The target is a MoaF-like domain-containing protein from Enterococcaceae, and the sequence considered here may be a single domain of it.

Target sequence: MKSNPFEGKSAEIKFDSGLQFRIDFLPDNQLRWTSIREEDAGATDVESIHFEEYPGGIYSIDWVEESGLCVSYTVDVPNNYVKSFMTFTDENYRGGRRPFTHEGPFHFITENS

Starting binder sequence: MDEYEKEIQDRYNKLMAKEEIKSDDAFSFAFRAIDIVEEHLEGSKEYIKLLKELLPLLEEIKEKNPKKSLEAGFIIFFLKRLIKKYE

The two are predicted to dock like this:
Amino acid sequence: MKSNPFEGKSAEIKFDSGLQFRIDFLPDNQLRWTSIREEDAGATDVESIHFEEYPGGIYSIDWVEESGLCVSYTVDVPNNYVKSFMTFTDENYRGGRRPFTHEGPFHFITENS
Amino acid sequence: MDEYEKEIQDRYNKLMAKEEIKSDDAFSFAFRAIDIVEEHLEGSKEYIKLLKELLPLLEEIKEKNPKKSLEAGFIIFFLKRLIKKYE
């Protein structure tokens, strides 16, 4: 009942940075990300997300990883696009947090025929 | 030697002299070195060569620290992109 509408779906993201991820949307407002670049050898983890729906098929998906990496996706489902805002721990940057953004195509994967 | 060159060299030497290099120290240096080289030492092949020496260190950290693997991967990506830009 309280599940987000992405639950049970998977998506692929190809960021303009060259980074690529598979995202599996899990029950209880969780997701599993998996890096699908060959050099990352399937690096993966499960995150607890904040999920918010906005008018026009726009979604916000936010989480903080165990390492402290903060990630905020703005997903534009009608246009199959995502923008990501992240912060990394960086003692040399103001507030100790280095911002980074990248963006790219976002597509749900049809695994159930 | 100007202040930026001295900073990157001093921090690099200090980092590589450590008996055990912690991930946070390597990440902090990598980010700072990327900024210095791009913003203040743009085009300096000597410091790009120094940055190349960080790649195997970061790859080892990524392999040995599953909880830090994604963050290390981003830093490795940023480093490779900078190196390729000035190579």
């Amino acid at each position: 009942m309280k599940s987000n509408p992405f639950e049970g779906k998977s998506a692929e993201i190809k960021f303009d940075s060259g980074l690529q991820f598979r995202i599996d949307f899990l029950p209880d407002n969780q997701l599993r990300w998996t890096s699908i670049r060959e050099e990352d050898a399937g690096a993966t983890d499960v995150e607890s997300i904040h999920f918010e729906e906005y008018p026009g098929g726009i979604y916000s998906i936010d989480w903080v990883e165990e390492s402290g990496l903060c990630v905020s996706y703005t997903v534009d489902v009608p246009n199959n696009y995502v923008k990501s805002f992240m912060t990394f721990t960086d003692e040399n940057y103001r507030g100790g947090r280095r911002p980074f953004t990248h963006e790219g195509p976002f597509h749900f994967i049809t695994e159930n025929s | 030697m100007d202040e930026y060159e001295k900073e990157i060299q001093d921090r690099y030497n200090k980092l590589m002299a450590k008996e055990e290099i912690k991930s946070d120290d390597a990440f902090s240096f990598a980010f700072r070195a990327i900024d210095i080289v791009e913003e203040h030492l743009e085009g300096s092949k000597e410091y790009i060569k120094l940055l190349k020496e960080l790649l195997p260190l970061l790859e080892e950290i990524k392999e040995k620290n599953p909880k830090k693997s994604l963050e290390a991967g981003f830093i490795i990506f940023f480093l490779k992109r900078l190196i390729k830009k000035y190579e």

The binding site on the target combines nonpolar strand residues, including L19, F21, W33, L69, F88 and F100, with the polar or charged E65, T89 and R98. Its loops are rich in acidic residues, among them E39, E66, D90 and E91. The binder is a helical miniprotein of 87 residues that initially meets this surface through helices 2 and 4. All structures and outcomes described here are computational predictions, and none has been measured in the laboratory.

## Variant 1: position 77

The F to I substitution at position 77 is predicted to be neutral with respect to affinity. In helix 4, the phenylalanine rests against target S17, whereas the isoleucine meets target L19 and R37. One modest contact appears to substitute for another, suggesting that an aromatic ring is not required. The starting design is retained.

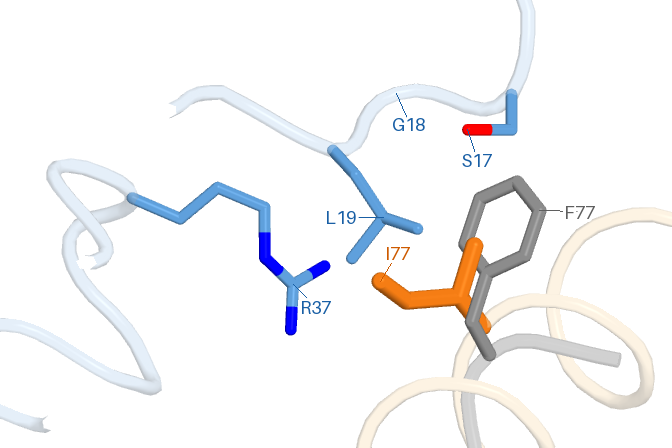
F to I at position 77, with the old side chain in gray, the new one in orange, and target S17, G18, L19 and R37 in blue. Throughout, dashed lines are the polar contacts of just the one model drawn; the description keeps to bonds found in a majority of the models.

## Variant 2: positions 28, 31 and 62

In terms of predicted binding, combining S to T at position 28, F to Q at position 31 and K to Y at position 62 is a step backward. Originally, binder S28 hydrogen-bonds to target E91, binder F31 lies against target F88, D90 and R98, and binder K62 forms a salt bridge with target D40. The variant cannot be placed reliably and is discarded. Losing the ring or the charge could be responsible, but their effects are not separated.

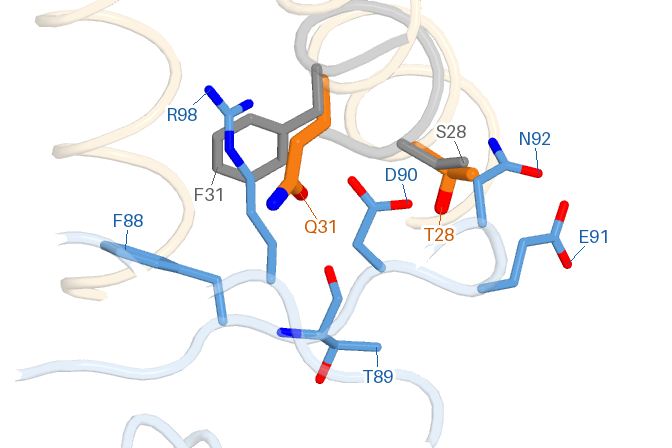
F to Q at position 31 and S to T at position 28, with target F88, D90, E91 and R98.

## Variant 3: positions 28, 31 and 80

Carrying S to A at position 28, F to H at position 31 and K to Y at position 80, the binder is expected to bind less well. These substitutions remove the hydroxyl near target E91, put a more polar ring in the position facing target F88, and eliminate the charge paired with target E39. Any of them might matter, and no dependable pose is available to distinguish them. None is kept.

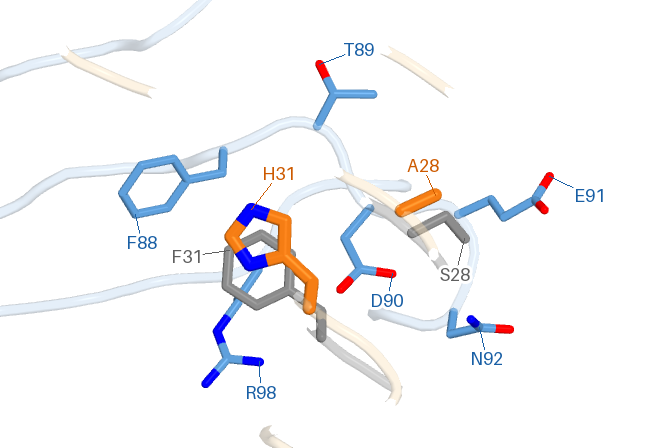
F to H at position 31 and S to A at position 28, with target F88, D90, E91 and R98.

## Variant 4: position 70

The L to H substitution at position 70 leaves predicted affinity about the same. Leucine contacts target F21, W33 and L69, while histidine meets target W33 and A43 in a shifted pose. Binder D24 gains contacts with target S67, F88 and the T89 backbone, but binder K67 and E71 lose target E66 and F88, respectively. These gains and losses may cancel, and the substitution is not adopted.

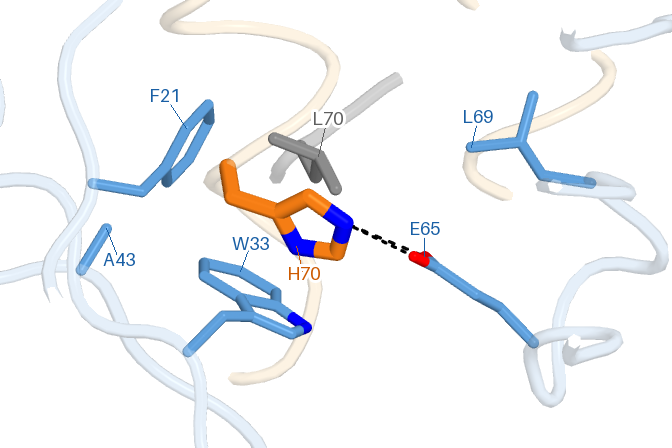
L to H at position 70, with target F21, W33, A43, E65 and L69.

## Variant 5: positions 31, 67 and 74

In computed binding, F to E at position 31, K to R at position 67 and F to L at position 74 together fall behind the best design so far and are dropped. Binder F74 ordinarily covers target L19, F21, M86, F88 and H102, a patch that leucine may fill less well. Glutamate at binder position 31 would bring negative charge near target D90, while arginine preserves the charge that pairs with target E66. With the pose uncertain, no single cause can be assigned.

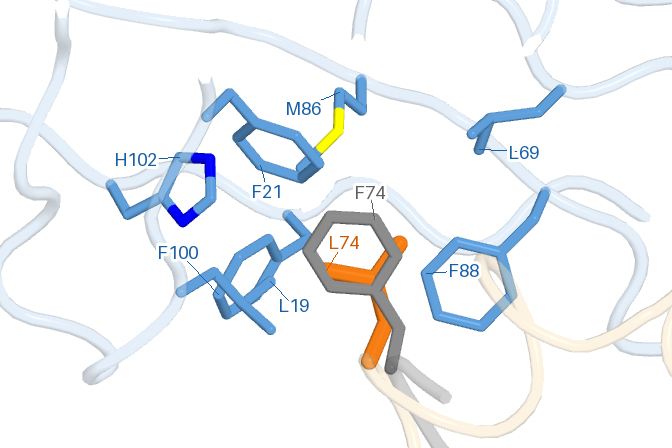
F to L at position 74, with target L19, F21, M86, F88 and H102.

## Variant 6: position 77

With F to V at position 77, the binder is essentially unchanged in predicted binding. Valine only grazes target S17, and a shift in pose breaks the salt bridge between binder K67 and target E66. As with isoleucine, the result suggests that this position tolerates a smaller hydrophobic side chain. Phenylalanine stays.

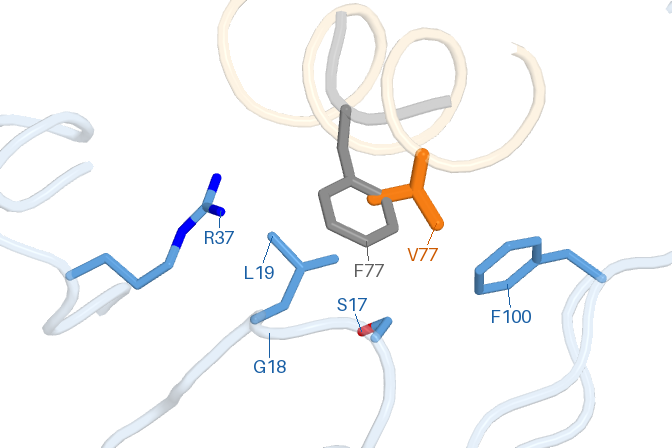
F to V at position 77, with target S17, G18, L19, R37 and F100.

## Variant 7: position 28

The S to E substitution at position 28 reduces predicted affinity and is rejected. Serine hydrogen-bonds to target E91, in a loop that also carries D90. A longer, negatively charged side chain plausibly suffers repulsion or crowding there, although the modelled complex is too uncertain to show either.

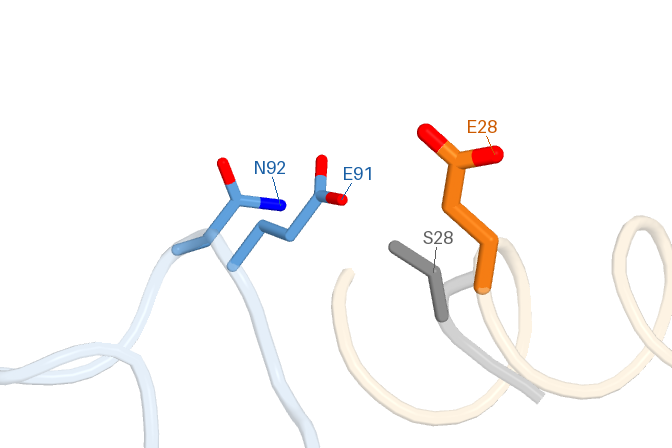
S to E at position 28, with target E91 and N92.

## Variant 8: position 35

For modelled binding, D to Q at position 35 is a setback. The aspartate in helix 2 forms a salt bridge with target R98 while lying close to the like-charged target D90. Neutral glutamine would remove both attraction and repulsion, so the result suggests that the attraction matters more. No reliable pose confirms this reading, and aspartate is retained.

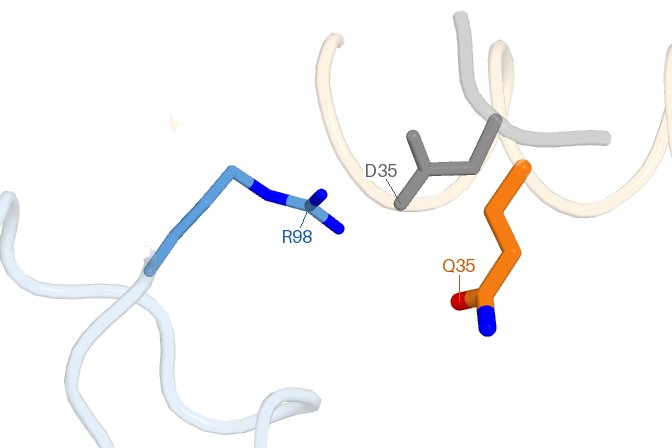
D to Q at position 35, with target R98.

## Variant 9: position 32

Carrying R to Q at position 32, the binder is expected to bind about as well as before. Arginine makes only marginal contact with target N92, and glutamine has no persistent partner. Elsewhere, binder D24 reaches target T89 and binder S28 bonds to the target E91 backbone, but binder D25 approaches that same acidic residue and binder K80 loses its salt bridge. These changes appear to balance, and arginine stays.

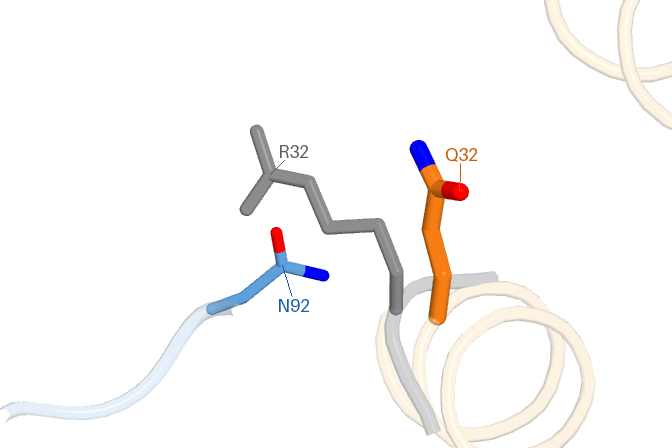
R to Q at position 32, with target N92.

## Variant 10: positions 28, 31 and 74

Substituting S to L at position 28, F to M at position 31 and F to Y at position 74 lowers predicted affinity. Leucine offers no side-chain hydrogen bond to target E91, methionine lacks the flat ring that lay against target F88, and tyrosine would add a hydroxyl to a largely nonpolar patch. Each is a possible cost, but the binding geometry is unresolved. The set is discarded.

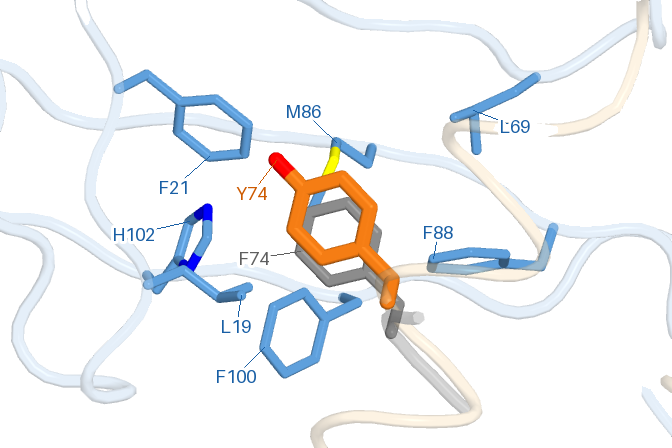
F to Y at position 74, with target L19, F21, L69, M86 and F88.

## Variant 11: positions 31, 78 and 81

In terms of predicted binding, F to Y at position 31, F to V at position 78 and R to Y at position 81 together amount to a loss. Binder F78 sits against target F88 and F100, while binder R81 only brushes the latter. Valine may leave this aromatic surface poorly covered, or the tyrosines may fit badly. No trustworthy pose decides the matter, and the starting design stands.

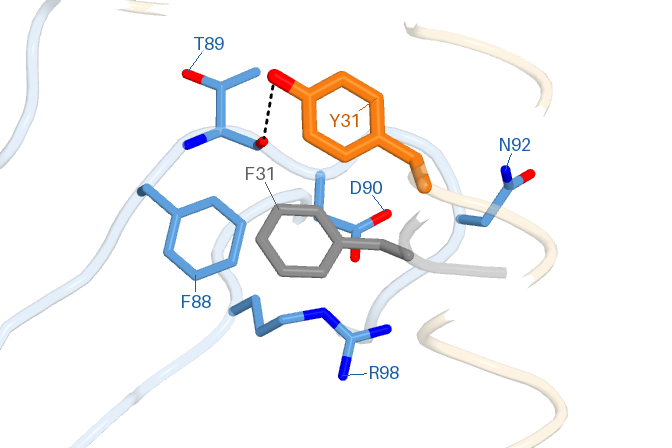
F to Y at position 31, with target F88, T89, D90, N92 and R98.

## Variant 12: position 32

With R to H at position 32, the binder shows little change in computed binding, although its placement on the target is doubtful. Together with the glutamine result, this suggests that the glancing contact between arginine and target N92 contributes little. Histidine is not adopted.

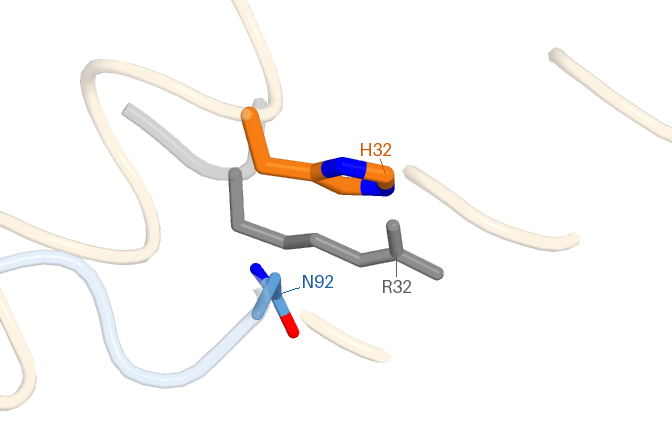
R to H at position 32, with target N92.

## Variant 13: position 11

The R to Y substitution at position 11 enhances predicted affinity. From helix 1, arginine scarcely reaches target N92, whereas tyrosine hydrogen-bonds to it. The rigid ring may present a polar group more steadily than the flexible arginine can. The gain comes even though binder L70, F74 and K80 lose contacts with target F21, H102 and E39, respectively. This variant becomes the best design so far.

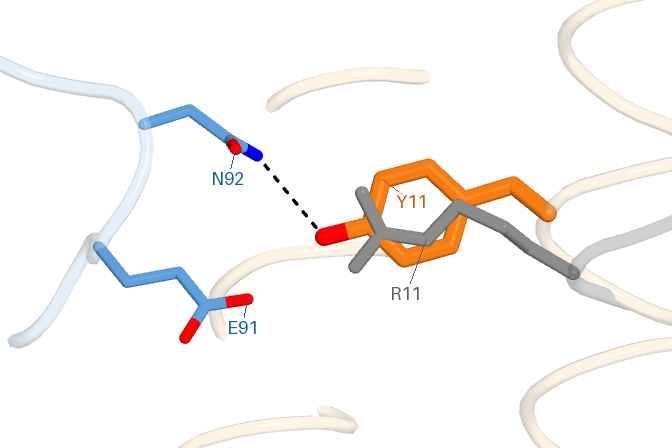
R to Y at position 11, with target E91 and N92.

## Variant 14: position 41

In modelled binding, L to P at position 41 is neither a gain nor a loss relative to the best design so far. Neither residue maintains contact with the target, and the loop location probably accommodates a proline that could disrupt a helix. Leucine is retained.

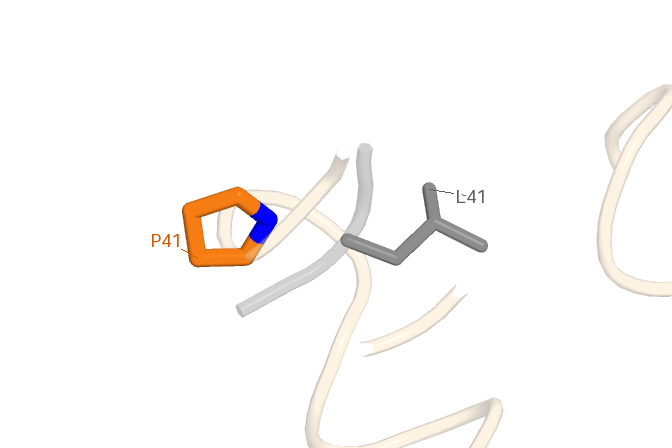
L to P at position 41, with the old binder overlaid on the new pose and no target residue near enough to draw.

## Variant 15: positions 29, 70 and 74

Carrying F to A at position 29, L to H at position 70 and F to M at position 74, the binder is improved in predicted binding. Position 29 has no stable target contact before or after. At position 70, leucine touches target W33 and L69, while histidine lies against target F21 and W33 and hydrogen-bonds to target E65. Methionine keeps the phenylalanine's contacts with target L19, L69 and F88 but gives up F21 and M86. Binder F27 and I75 newly meet target T89 and F88, respectively, although binder D24 nears the like-charged target E91.

Histidine suits a site where aromatic and acidic residues adjoin, yet it is neutral by itself in the starting design. A flexible methionine one helical turn away may help it settle, but no substitution can be credited individually. All three are carried forward alongside binder Y11.

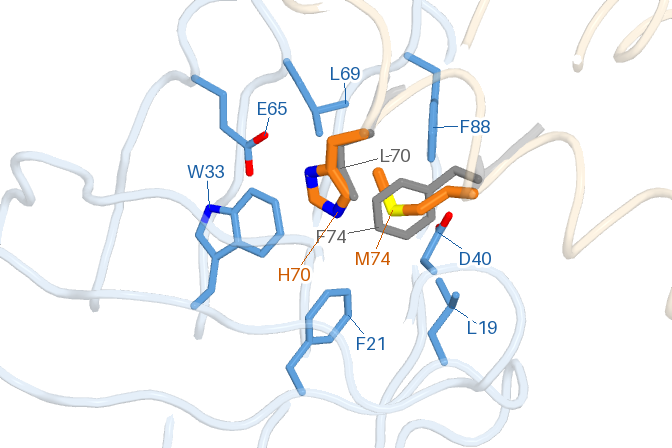
F to M at position 74 and L to H at position 70, with target L19, F21, W33, E65, L69 and F88.

## Variant 16: position 28

The S to T substitution at position 28 raises predicted affinity and is kept. Both residues hydrogen-bond to the backbone of target E91, so the contacts do not explain the gain. Threonine's branched side chain may hold the hydroxyl in a useful orientation. Its presence in variant 2 suggests that the loss there arises from the accompanying substitutions or the different background.

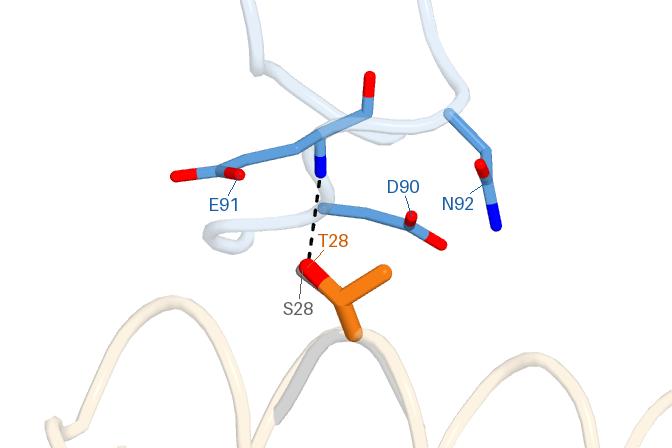
S to T at position 28, with target D90, E91 and N92.

## Variant 17: position 71

In terms of predicted binding, E to A at position 71 is a step backward from the best design so far. Glutamate lies against target L69 and F88 and hydrogen-bonds to both the side chain and backbone of target T89. Alanine maintains none of these contacts. The pose shifts, bringing binder K22 and D24 against target S67 while binder Y11 and F27 lose target N92 and T89, respectively. Glutamate thus appears to help orient the binder, and it is retained.

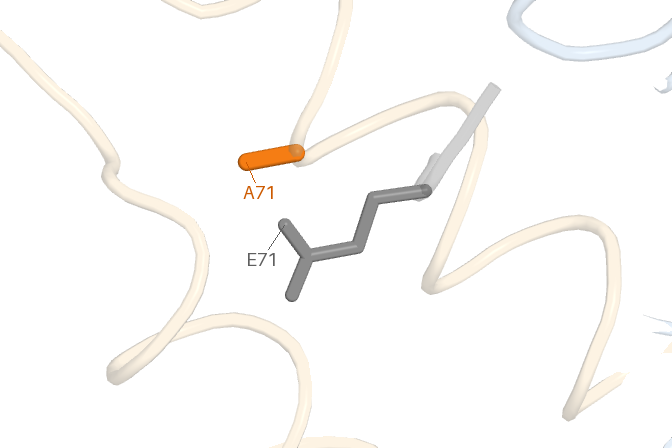
E to A at position 71, with the old binder overlaid on the new pose and no target residue near enough to draw.

## The resulting design and the target's preferences

The best design overall is variant 16, which has a confidently modelled interface and is predicted to bind far better than the starting design. It carries R to Y at position 11, S to T at position 28, F to A at position 29, L to H at position 70 and F to M at position 74.

Final binder sequence: MDEYEKEIQDYYNKLMAKEEIKSDDAFTAAFRAIDIVEEHLEGSKEYIKLLKELLPLLEEIKEKNPKKSHEAGMIIFFLKRLIKKYE

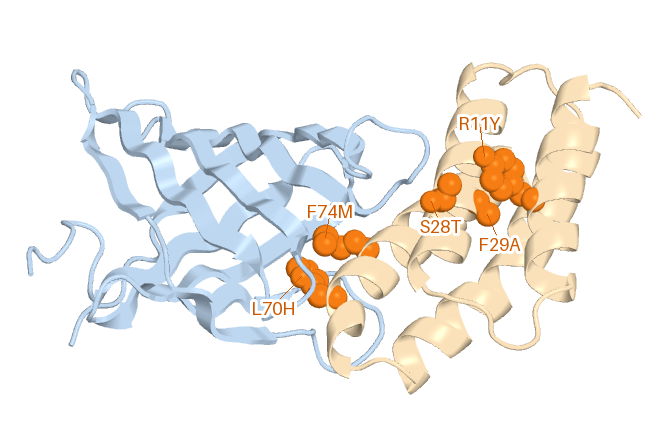
The final complex, with the target in pale blue, the binder in pale orange, and side chains that differ from the start as orange spheres.

The predictions favor a binder that covers the target's nonpolar strands with hydrophobic side chains. Binder F31, M74, I75 and F78 converge on target F88, while binder H70 joins aromatic contact at target F21 and W33 to a hydrogen bond with E65. The support for binder H70 and M74 applies to their combination with A29. Around this core, the favored groups are polar: tyrosine at position 11 for target N92, threonine at 28 for the target E91 backbone, aspartate at 35 for target R98, and glutamate at 71 for target T89.

Binder positions 32, 41 and 77 tolerate the replacements examined but gain nothing from them. The predictions argue against glutamate at position 28, neutral glutamine at 35 and truncation to alanine at 71. They also counsel keeping phenylalanine at position 31, since every variant that replaces it fares worse, although each of those carries other substitutions as well.